Side-chain swaps in a minibinder against a Calditrichota inosine/xanthosine triphosphatase

The site on this inosine/xanthosine triphosphatase from Calditrichota posed a mixed chemical problem: a binder had to cover aromatic and aliphatic surface while satisfying the charged and amide groups around it. The effects described here were derived from computer-predicted structures assessed at the interface, and none was measured.

Target sequence: MPVKVGIATLNPVKIKAVKNAFSSVGEIFPATFPAPVIYDSLQVDSGVAAMPLTLAEMLQGARQRVFNYLSRLEADWVVGLEGGVFILNSPEQPRPVMLQNWVYVFNGQQGSYGSSAAMPLPRSFEKELYENGKELAEVIDRFSGKKDVRSNEGAFGVLSEGLYNRESAFTQAVINALLPLCNSKYKE

Starting binder, 66 residues: MSKAEKAAAKLKELLRQAEAGFDEDAVIGEFAKVMAKNGFESLTPEGQELARQLKERFKGFITLDF

Predicted starting complex, target first:
């Protein structure tokens, strides 16, 4: 019987990130995946806004997607993914707005969170995101002077000039979520 | 026991586990699976009441339309 991985979104960037992460982790920890892995994607409700504005919203959305997936389809593993922003509680004023991806992975018994690195956003983004209700994609399009040409890059790719992108940020987050469930050193 | 009676028994055990402080994610996961397999309308009246209590307990963790 193949190992089924449920992906609680239809977003192609997130789906590719999950596949990349599970493939890489499965090569390193083959005992965790004793049969070939297959993937099944489903759009589910997150229970939060489309673009979370707090860390708590990202965590809630990622986790809730997993259980909403399981309420509709069976899987051995389920992955929920949320990208969003939060205000870093730092001594500087005005406080930085950070972009980060969060993932929750559940194996039927235990769940685990993982994240990308957090990247600061330009200060001008705070008002647009928090006060004016703009979506990050819209803000980044206006900032870059381009429209929809870098959707797979996202703000990570645009602001880093290609050193980092949205897919690799989600891949990192999925890997980090998997490690406590795959690496027995976390239990020692 | 009928399928509906087995589902009610499972839901009763899940509520007991949640109240006893069992691993919340494992309990929510099993609750989700019971609802996927049975559907709310197919449950006994006792099963429906138990499902409503579990839904309320896990508000904000799972979305169910009953």
């Amino acid at each position: 019987m193949p190992v089924k991985v449920g992906i609680a979104t239809l977003n192609p960037v997130k789906i590719k990130a999950v596949k990349n992460a599970f493939s890489s982790v499965g090569e390193i920890f083959p005992a965790t995946f004793p049969a070939p892995v297959i993937y099944d994607s489903l759009q589910v409700d997150s229970g939060v806004a489309a673009m979370p504005l707090t860390l708590a919203e990202m965590l809630q959305g990622a986790r809730q997607r997993v259980f909403n997936y399981l309420s509709r389809l069976e899987a051995d593993w389920v992955v929920g993914l949320e990208g969003g922003v939060f205000i870093l509680n730092s001594p500087e004023q005005p406080r930085p707005v950070m972009l980060q991806n969060w993932v929750y992975v559940f194996n039927g018994q235990q769940g685990s969170y993982g994240s990308s690195a957090a990247m600061p956003l330009p200060r001008s983004f705070e008002k647009e995101l928090y006060e004016n209700g703009k979506e990050l994609a819209e803000v980044i399009d206006r900032f870059s002077g381009k429209k929809d040409v870098r959707s797979n890059e996202g703000a990570f790719g645009v602001l880093s000039e290609g050193l980092y992108n949205r897919e690799s940020a989600f891949t990192q987050a999925v890997i980090n979520a998997l490690l406590p469930l795959c690496n027995s050193k976390y239990k020692e | 026991m009928s399928k509906a009676e087995k589902a009610a028994a499972k839901l009763k055990e899940l509520l007991r586990q949640a109240e006893a402080g069992f691993d919340e994610d494992a309990v929510i996961g099993e609750f989700a699976k019971v609802m996927a397999k049975n559907g709310f309308e197919s449950l006994t009246p006792e099963g429906q009441e138990l499902a409503r209590q579990l839904k309320e307990r896990f508000k904000g963790f799972i979305t169910l339309d009953f």

The binder's second helix lay across the target's helical Arg63, Phe67, Leu70 and Ser71, reaching strand residues Tyr104 and Phe106. A binder loop near its C-terminus also met the target helix. All swaps were made in the binder, on the working design, meaning the best so far.

1. Once E24L, A26F and L64E were introduced, binding was expected to fall far below that of the starting design. No reliable pose emerged. Binder Glu24, in helix 2, had formed a salt bridge with target Arg63, which leucine cannot do. Helix residue Ala26 and loop residue Leu64 had only grazed the target. The lost charge pair may have mattered, but no swap was tested alone.

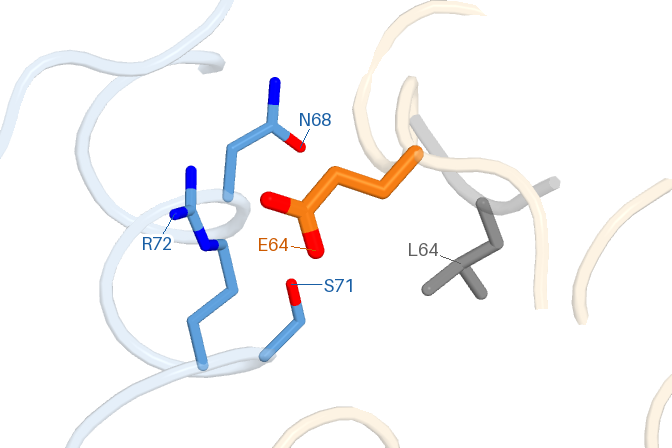
L64E overlaid on the earlier pose near target Asn68, Ser71 and Arg72, with the old side chain gray, the new one orange and target residues blue. The close-ups each come from a single predicted structure, whose polar contacts are dashed; a bond that most other predictions lack is treated as absent in the text.

2. Binding was evaluated for D25T with A36T, which were predicted to hurt it severely. The mutant could not be placed with confidence. In helix 2, binder Asp25 had paired with target Arg63, hydrogen-bonded to Tyr104 and rested against Phe67 and Phe106, a network that neutral threonine probably could not sustain. Binder Ala36 had lain against target Ser71 and Arg72, where branching may also have been awkward.

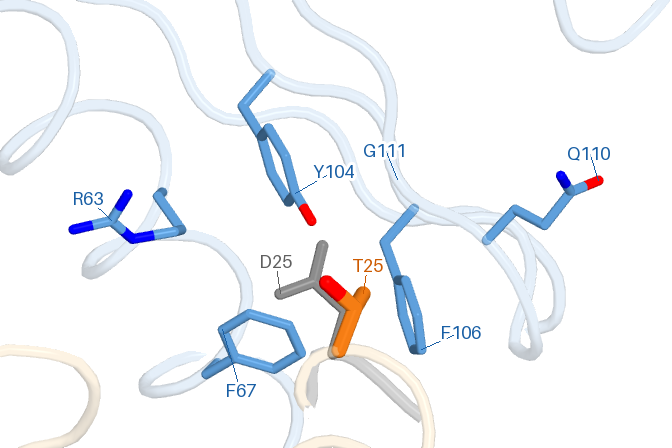
D25T beside target Arg63, Phe67, Tyr104 and Phe106.

3. For D25E, F61Y and L64R, the predicted binding outlook was strongly negative. Docking was again uncertain. Glutamate kept the charge of binder Asp25 but added a methylene, possibly overshooting its partners. The two loop swaps, one altering the ring that had lain against target Arg63, could also have contributed.

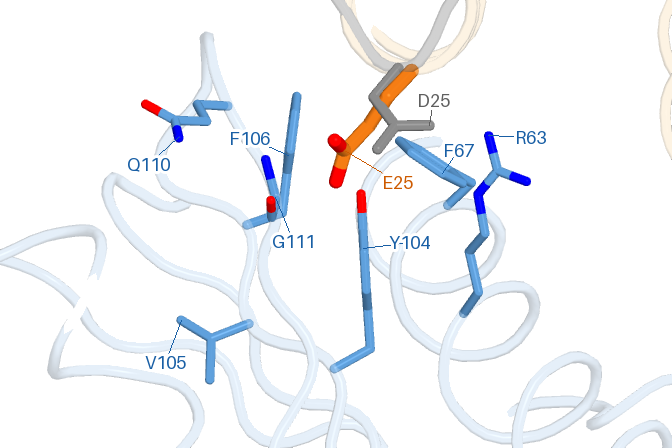
D25E overlaid on the earlier pose, with target Arg63, Phe67, Tyr104 and Phe106.

4. Predicted binding with E24Y and A36R improved. Binder Arg36 kept alanine's contacts with target Ser71 and Arg72, extended to Leu73 and Glu74, and hydrogen-bonded to the Leu70 backbone. Arginine suits a helix end, where carbonyls lie exposed. This plausibly outweighed the losses: binder Tyr24 made no stable contact, and both acidic bridges to target Arg63 disappeared. This mutant became the working design.

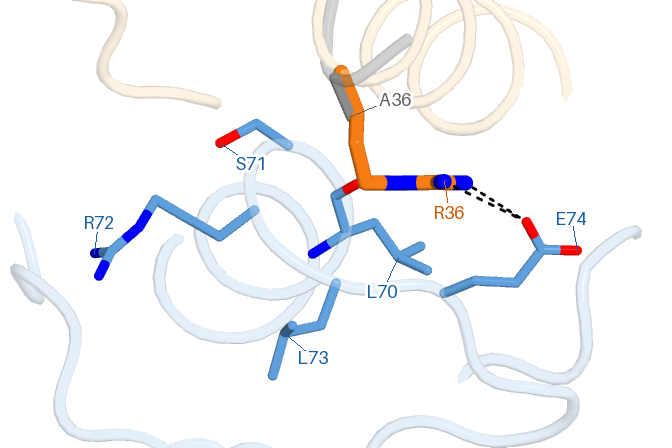
A36R beside target Leu70, Ser71, Arg72, Leu73 and Glu74.

5. With G29D, R36G and F61R in place, expected binding dropped far below the working design's. No dependable complex was obtained. Glycine removed the binder's Arg36 side chain and favors helices poorly. In the same helix, Asp29 would bring charge near target Phe67 and Phe106, while loop residue Arg61 might repel target Arg63.

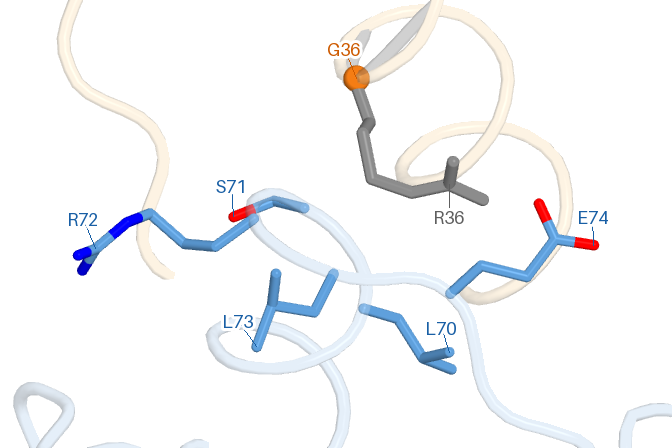
R36G overlaid on the earlier pose, with target Leu70 through Glu74.

6. Evaluation of D23N, F61S and T63S indicated that they helped predicted binding. All lay in binder loops. Ser61 replaced ring packing with a hydrogen bond to target Arg63, and Asn23 newly brushed target Gln109. Binder Ser63 kept threonine's hydrogen bond to target Gln64 and backbone bond to Asn68, but lost its other bonds to Asp45 and Asn68. Binder Asp25 regained its salt bridge, perhaps because serine left target Arg63 more room. All three swaps were carried forward.

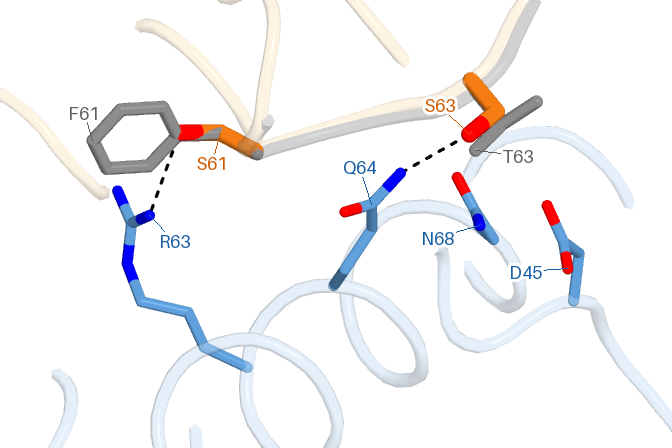
T63S and F61S with target Asp45, Arg63, Gln64 and Asn68.

7. The computed binding outlook for K37N, G60A and L64R was negative. These binder positions had lightly touched target Glu74, Gln60 and Gln64, and Ser71, respectively, and none kept a stable contact. The pose shifted, taking binder Asp25 away from target Arg63 and Phe67 toward Gln110 and Gly111. That probably accounted for the decline, although the contacts did not explain the shift itself.

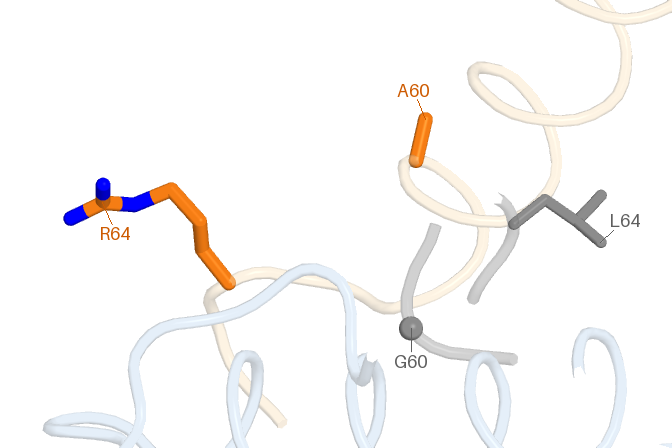
G60A and L64R, with the old binder overlaid on the new pose and no target residue near enough to draw.

8. Modelled binding with D25E, I28N and G60T worsened sharply. The pose was unresolved. Besides lengthening binder Asp25 and adding a branched side chain to the loop, the mutant replaced Ile28, which had packed from helix 2 against target Phe67. A polar amide was probably a poor cover for that ring.

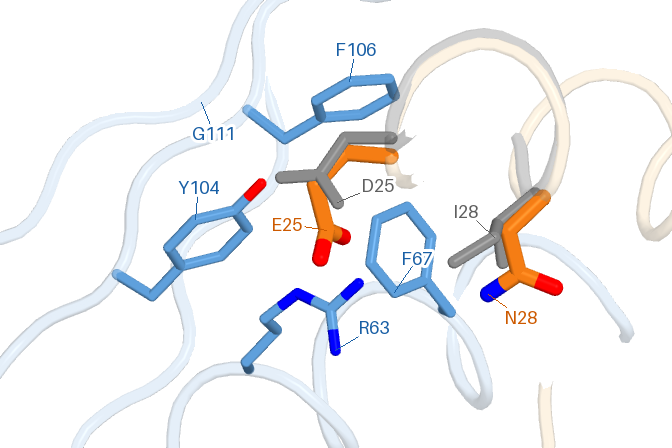
D25E and I28N overlaid on the earlier pose, with target Arg63, Phe67, Tyr104 and Phe106.

9. Once G29A and S61L were considered, binding was expected to decrease. Binder Ala29 packed against target Phe106, but Leu61 gave up the hydrogen bond to target Arg63 for glancing contacts. Target Ser71 also exchanged binder Ala32 for Ile62 as a packing partner. The added nonpolar contact apparently did not repay these losses.

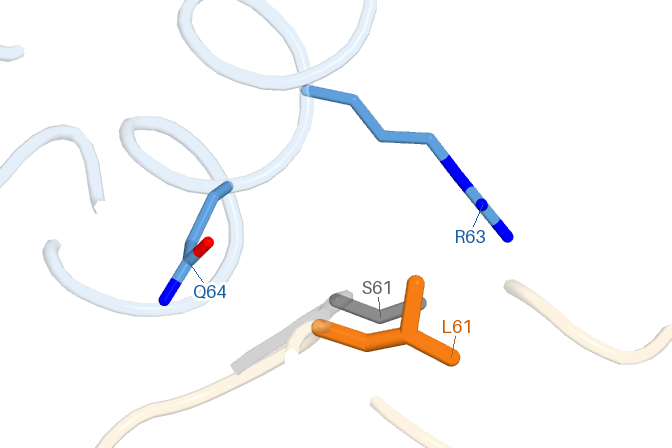
S61L beside target Arg63 and Gln64.

10. Binding was evaluated for A26M, K37R and G60D, which together neither helped nor hurt it appreciably in the prediction. Binder Met26 lay against target Gln109 as alanine had, and Asp60 remained marginal. Binder Arg37 formed a salt bridge with target Glu74, without evident net benefit. The working design was retained.

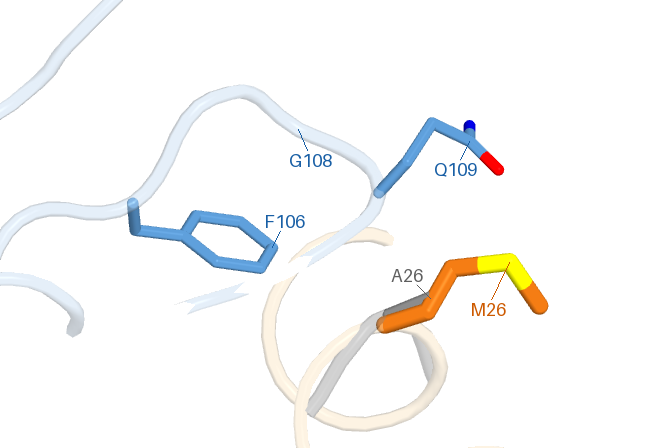
A26M beside target Phe106, Gly108 and Gln109.

11. For N23S, Y24F and D25K, the modelled binding outlook was very poor. No credible pose was found. Binder Asn23 and Tyr24 had made only slight contacts, whereas Lys25 reversed the charge facing target Arg63. Repulsion was a likely, though unisolated, cause.

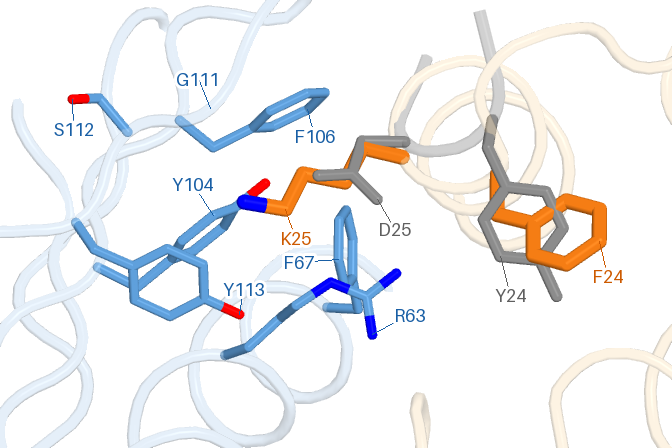
D25K and Y24F overlaid on the earlier pose, with target Arg63, Phe67, Tyr104 and Phe106.

12. Predicted binding with A32W, R36G and I62M worsened greatly. The complex could not be modelled reliably. Binder Ala32 had sat against target Leu70 and Ser71, probably leaving little room for tryptophan. Glycine deleted the Arg36 contacts, which by then included a salt bridge to target Glu74, and methionine altered the loop side chain covering target Phe67.

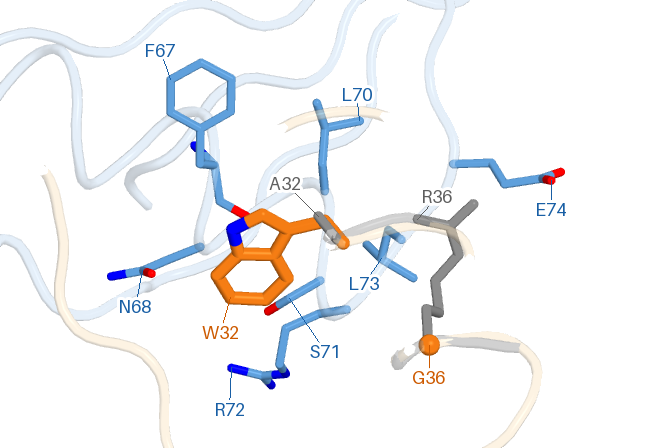
R36G and A32W overlaid on the earlier pose, with target Phe67 and Leu70 through Glu74.

13. With Y24F and R36Y, binding was expected to decrease relative to the working design. Binder Tyr36 still packed along target Ser71 to Glu74, but lacked arginine's hydrogen bond to the Leu70 backbone and its salt bridge. Since Phe24 lost only a faint contact with target Arg63, the result suggested that bulk at position 36 could not replace polar bonding.

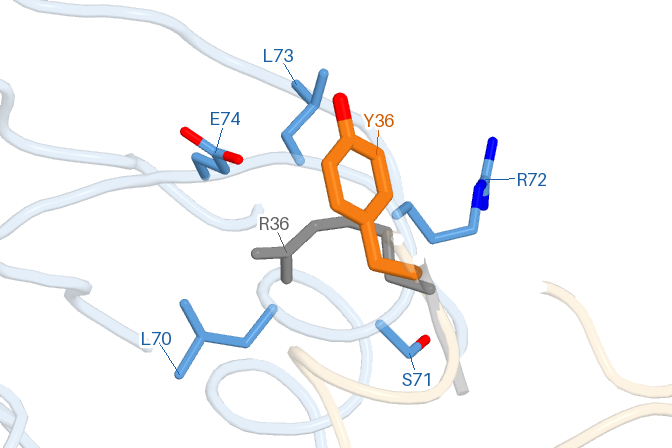
R36Y beside target Leu70 through Glu74.

14. Evaluation of D25Y, I28F and R36F predicted severe harm to binding. Placement was uncertain. Three rings on binder helix 2 removed the charges facing target Arg63 and Glu74 and may have crowded target Phe67.

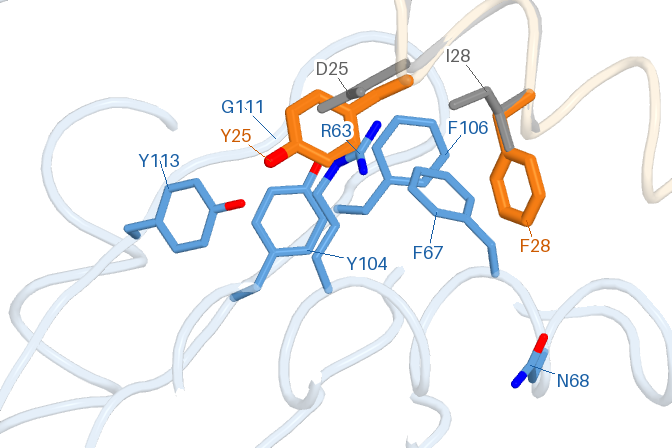
D25Y and I28F overlaid on the earlier pose, with target Arg63, Phe67, Tyr104 and Phe106.

15. The predicted binding outlook for D25N with I28M was strongly negative. Although both swaps were conservative, no trustworthy pose resulted. Asparagine kept the size of binder Asp25 without its charge, and methionine kept the nonpolar character of Ile28 without its branching. Either difference could have been responsible.

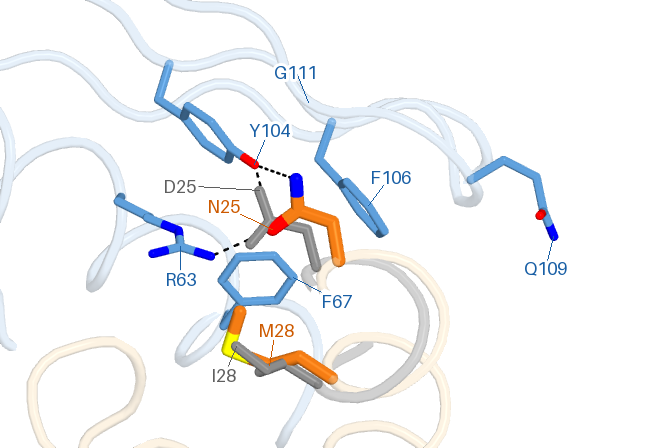
D25N and I28M with target Arg63, Phe67, Tyr104 and Phe106.

16. Computed binding with I28Y and I62H worsened markedly. The mutant had no well-defined pose. Both binder isoleucines had packed against target Phe67, and flat, more polar rings presumably fitted it less well. Because Asp25 was untouched, the outcome pointed to this nonpolar contact as important in its own right.

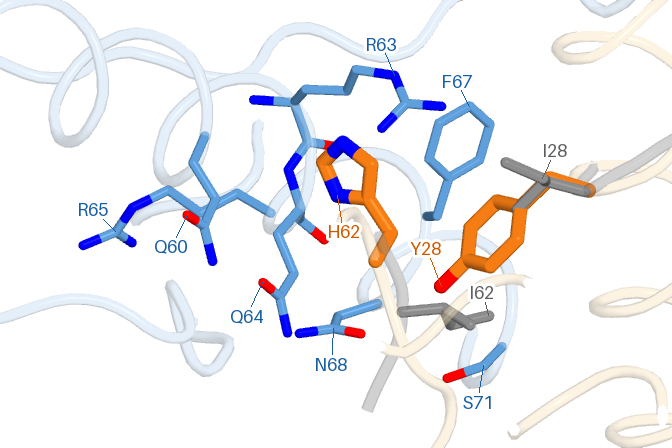
I62H and I28Y overlaid on the earlier pose, with target Arg63, Gln64, Phe67 and Asn68.

17. Once Y24E, A26M and K37R were combined, binding was expected to increase. Binder Glu24 restored its salt bridge with target Arg63, Met26 lay against target Gln109, and Arg37 only skimmed target Glu74. The latter two swaps had appeared in the neutral mutant 10, so the restored acid was the likeliest contributor, although that mutant also carried G60D. All three swaps were kept.

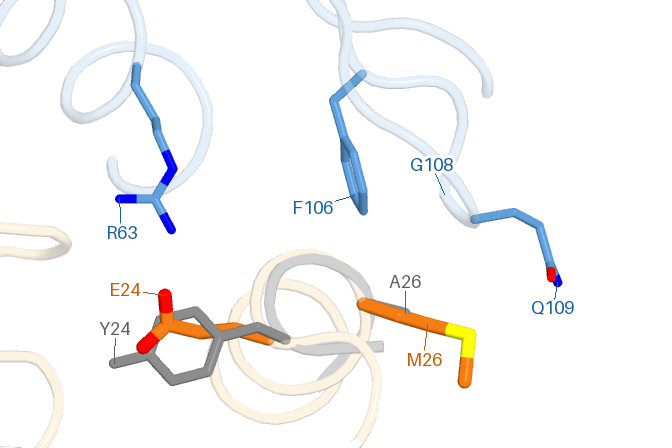
A26M and Y24E with target Arg63, Phe106, Gly108 and Gln109.

Mutant 17 was the best design overall, with a confidently modelled interface and predicted binding far better than the starting design's. It differed from the start by D23N, A26M, A36R, K37R, F61S and T63S.

Final sequence: MSKAEKAAAKLKELLRQAEAGFNEDMVIGEFAKVMRRNGFESLTPEGQELARQLKERFKGSISLDF

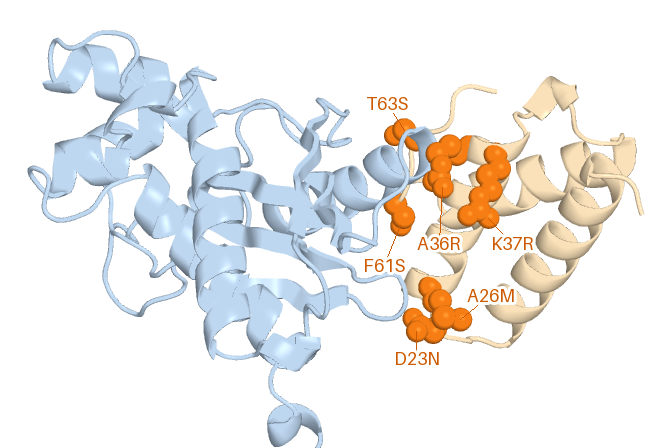
The final complex, with the target pale blue, the binder pale orange and side chains differing from the start as orange spheres.

The predictions favored surrounding target Arg63 with binder Glu24, Asp25 and Ser61. Position 25 appeared to need a short acid that also reached target Tyr104: every mutant replacing it fared far worse, though each carried other swaps. Position 24 was more tolerant. Target Phe67 was best covered by the branched, nonpolar binder Ile28 and Ile62, with small Ala32 against target Leu70 and Ser71. Binder Arg36 supplied a long hydrogen-bond donor for the backbone of target Leu70 and Leu73. At the edges, binder Asn23 bonded to the target Gln109 backbone, and the binder's Gly60 and Ser63 bonded to target Gln60, Gln64 and Asn68. Within the limits of combined swaps, the predictions argued against positive charge facing target Arg63, rings at binder positions 25, 28, 32 and 62, and trading the polar bonds at positions 36 and 61 for packing alone.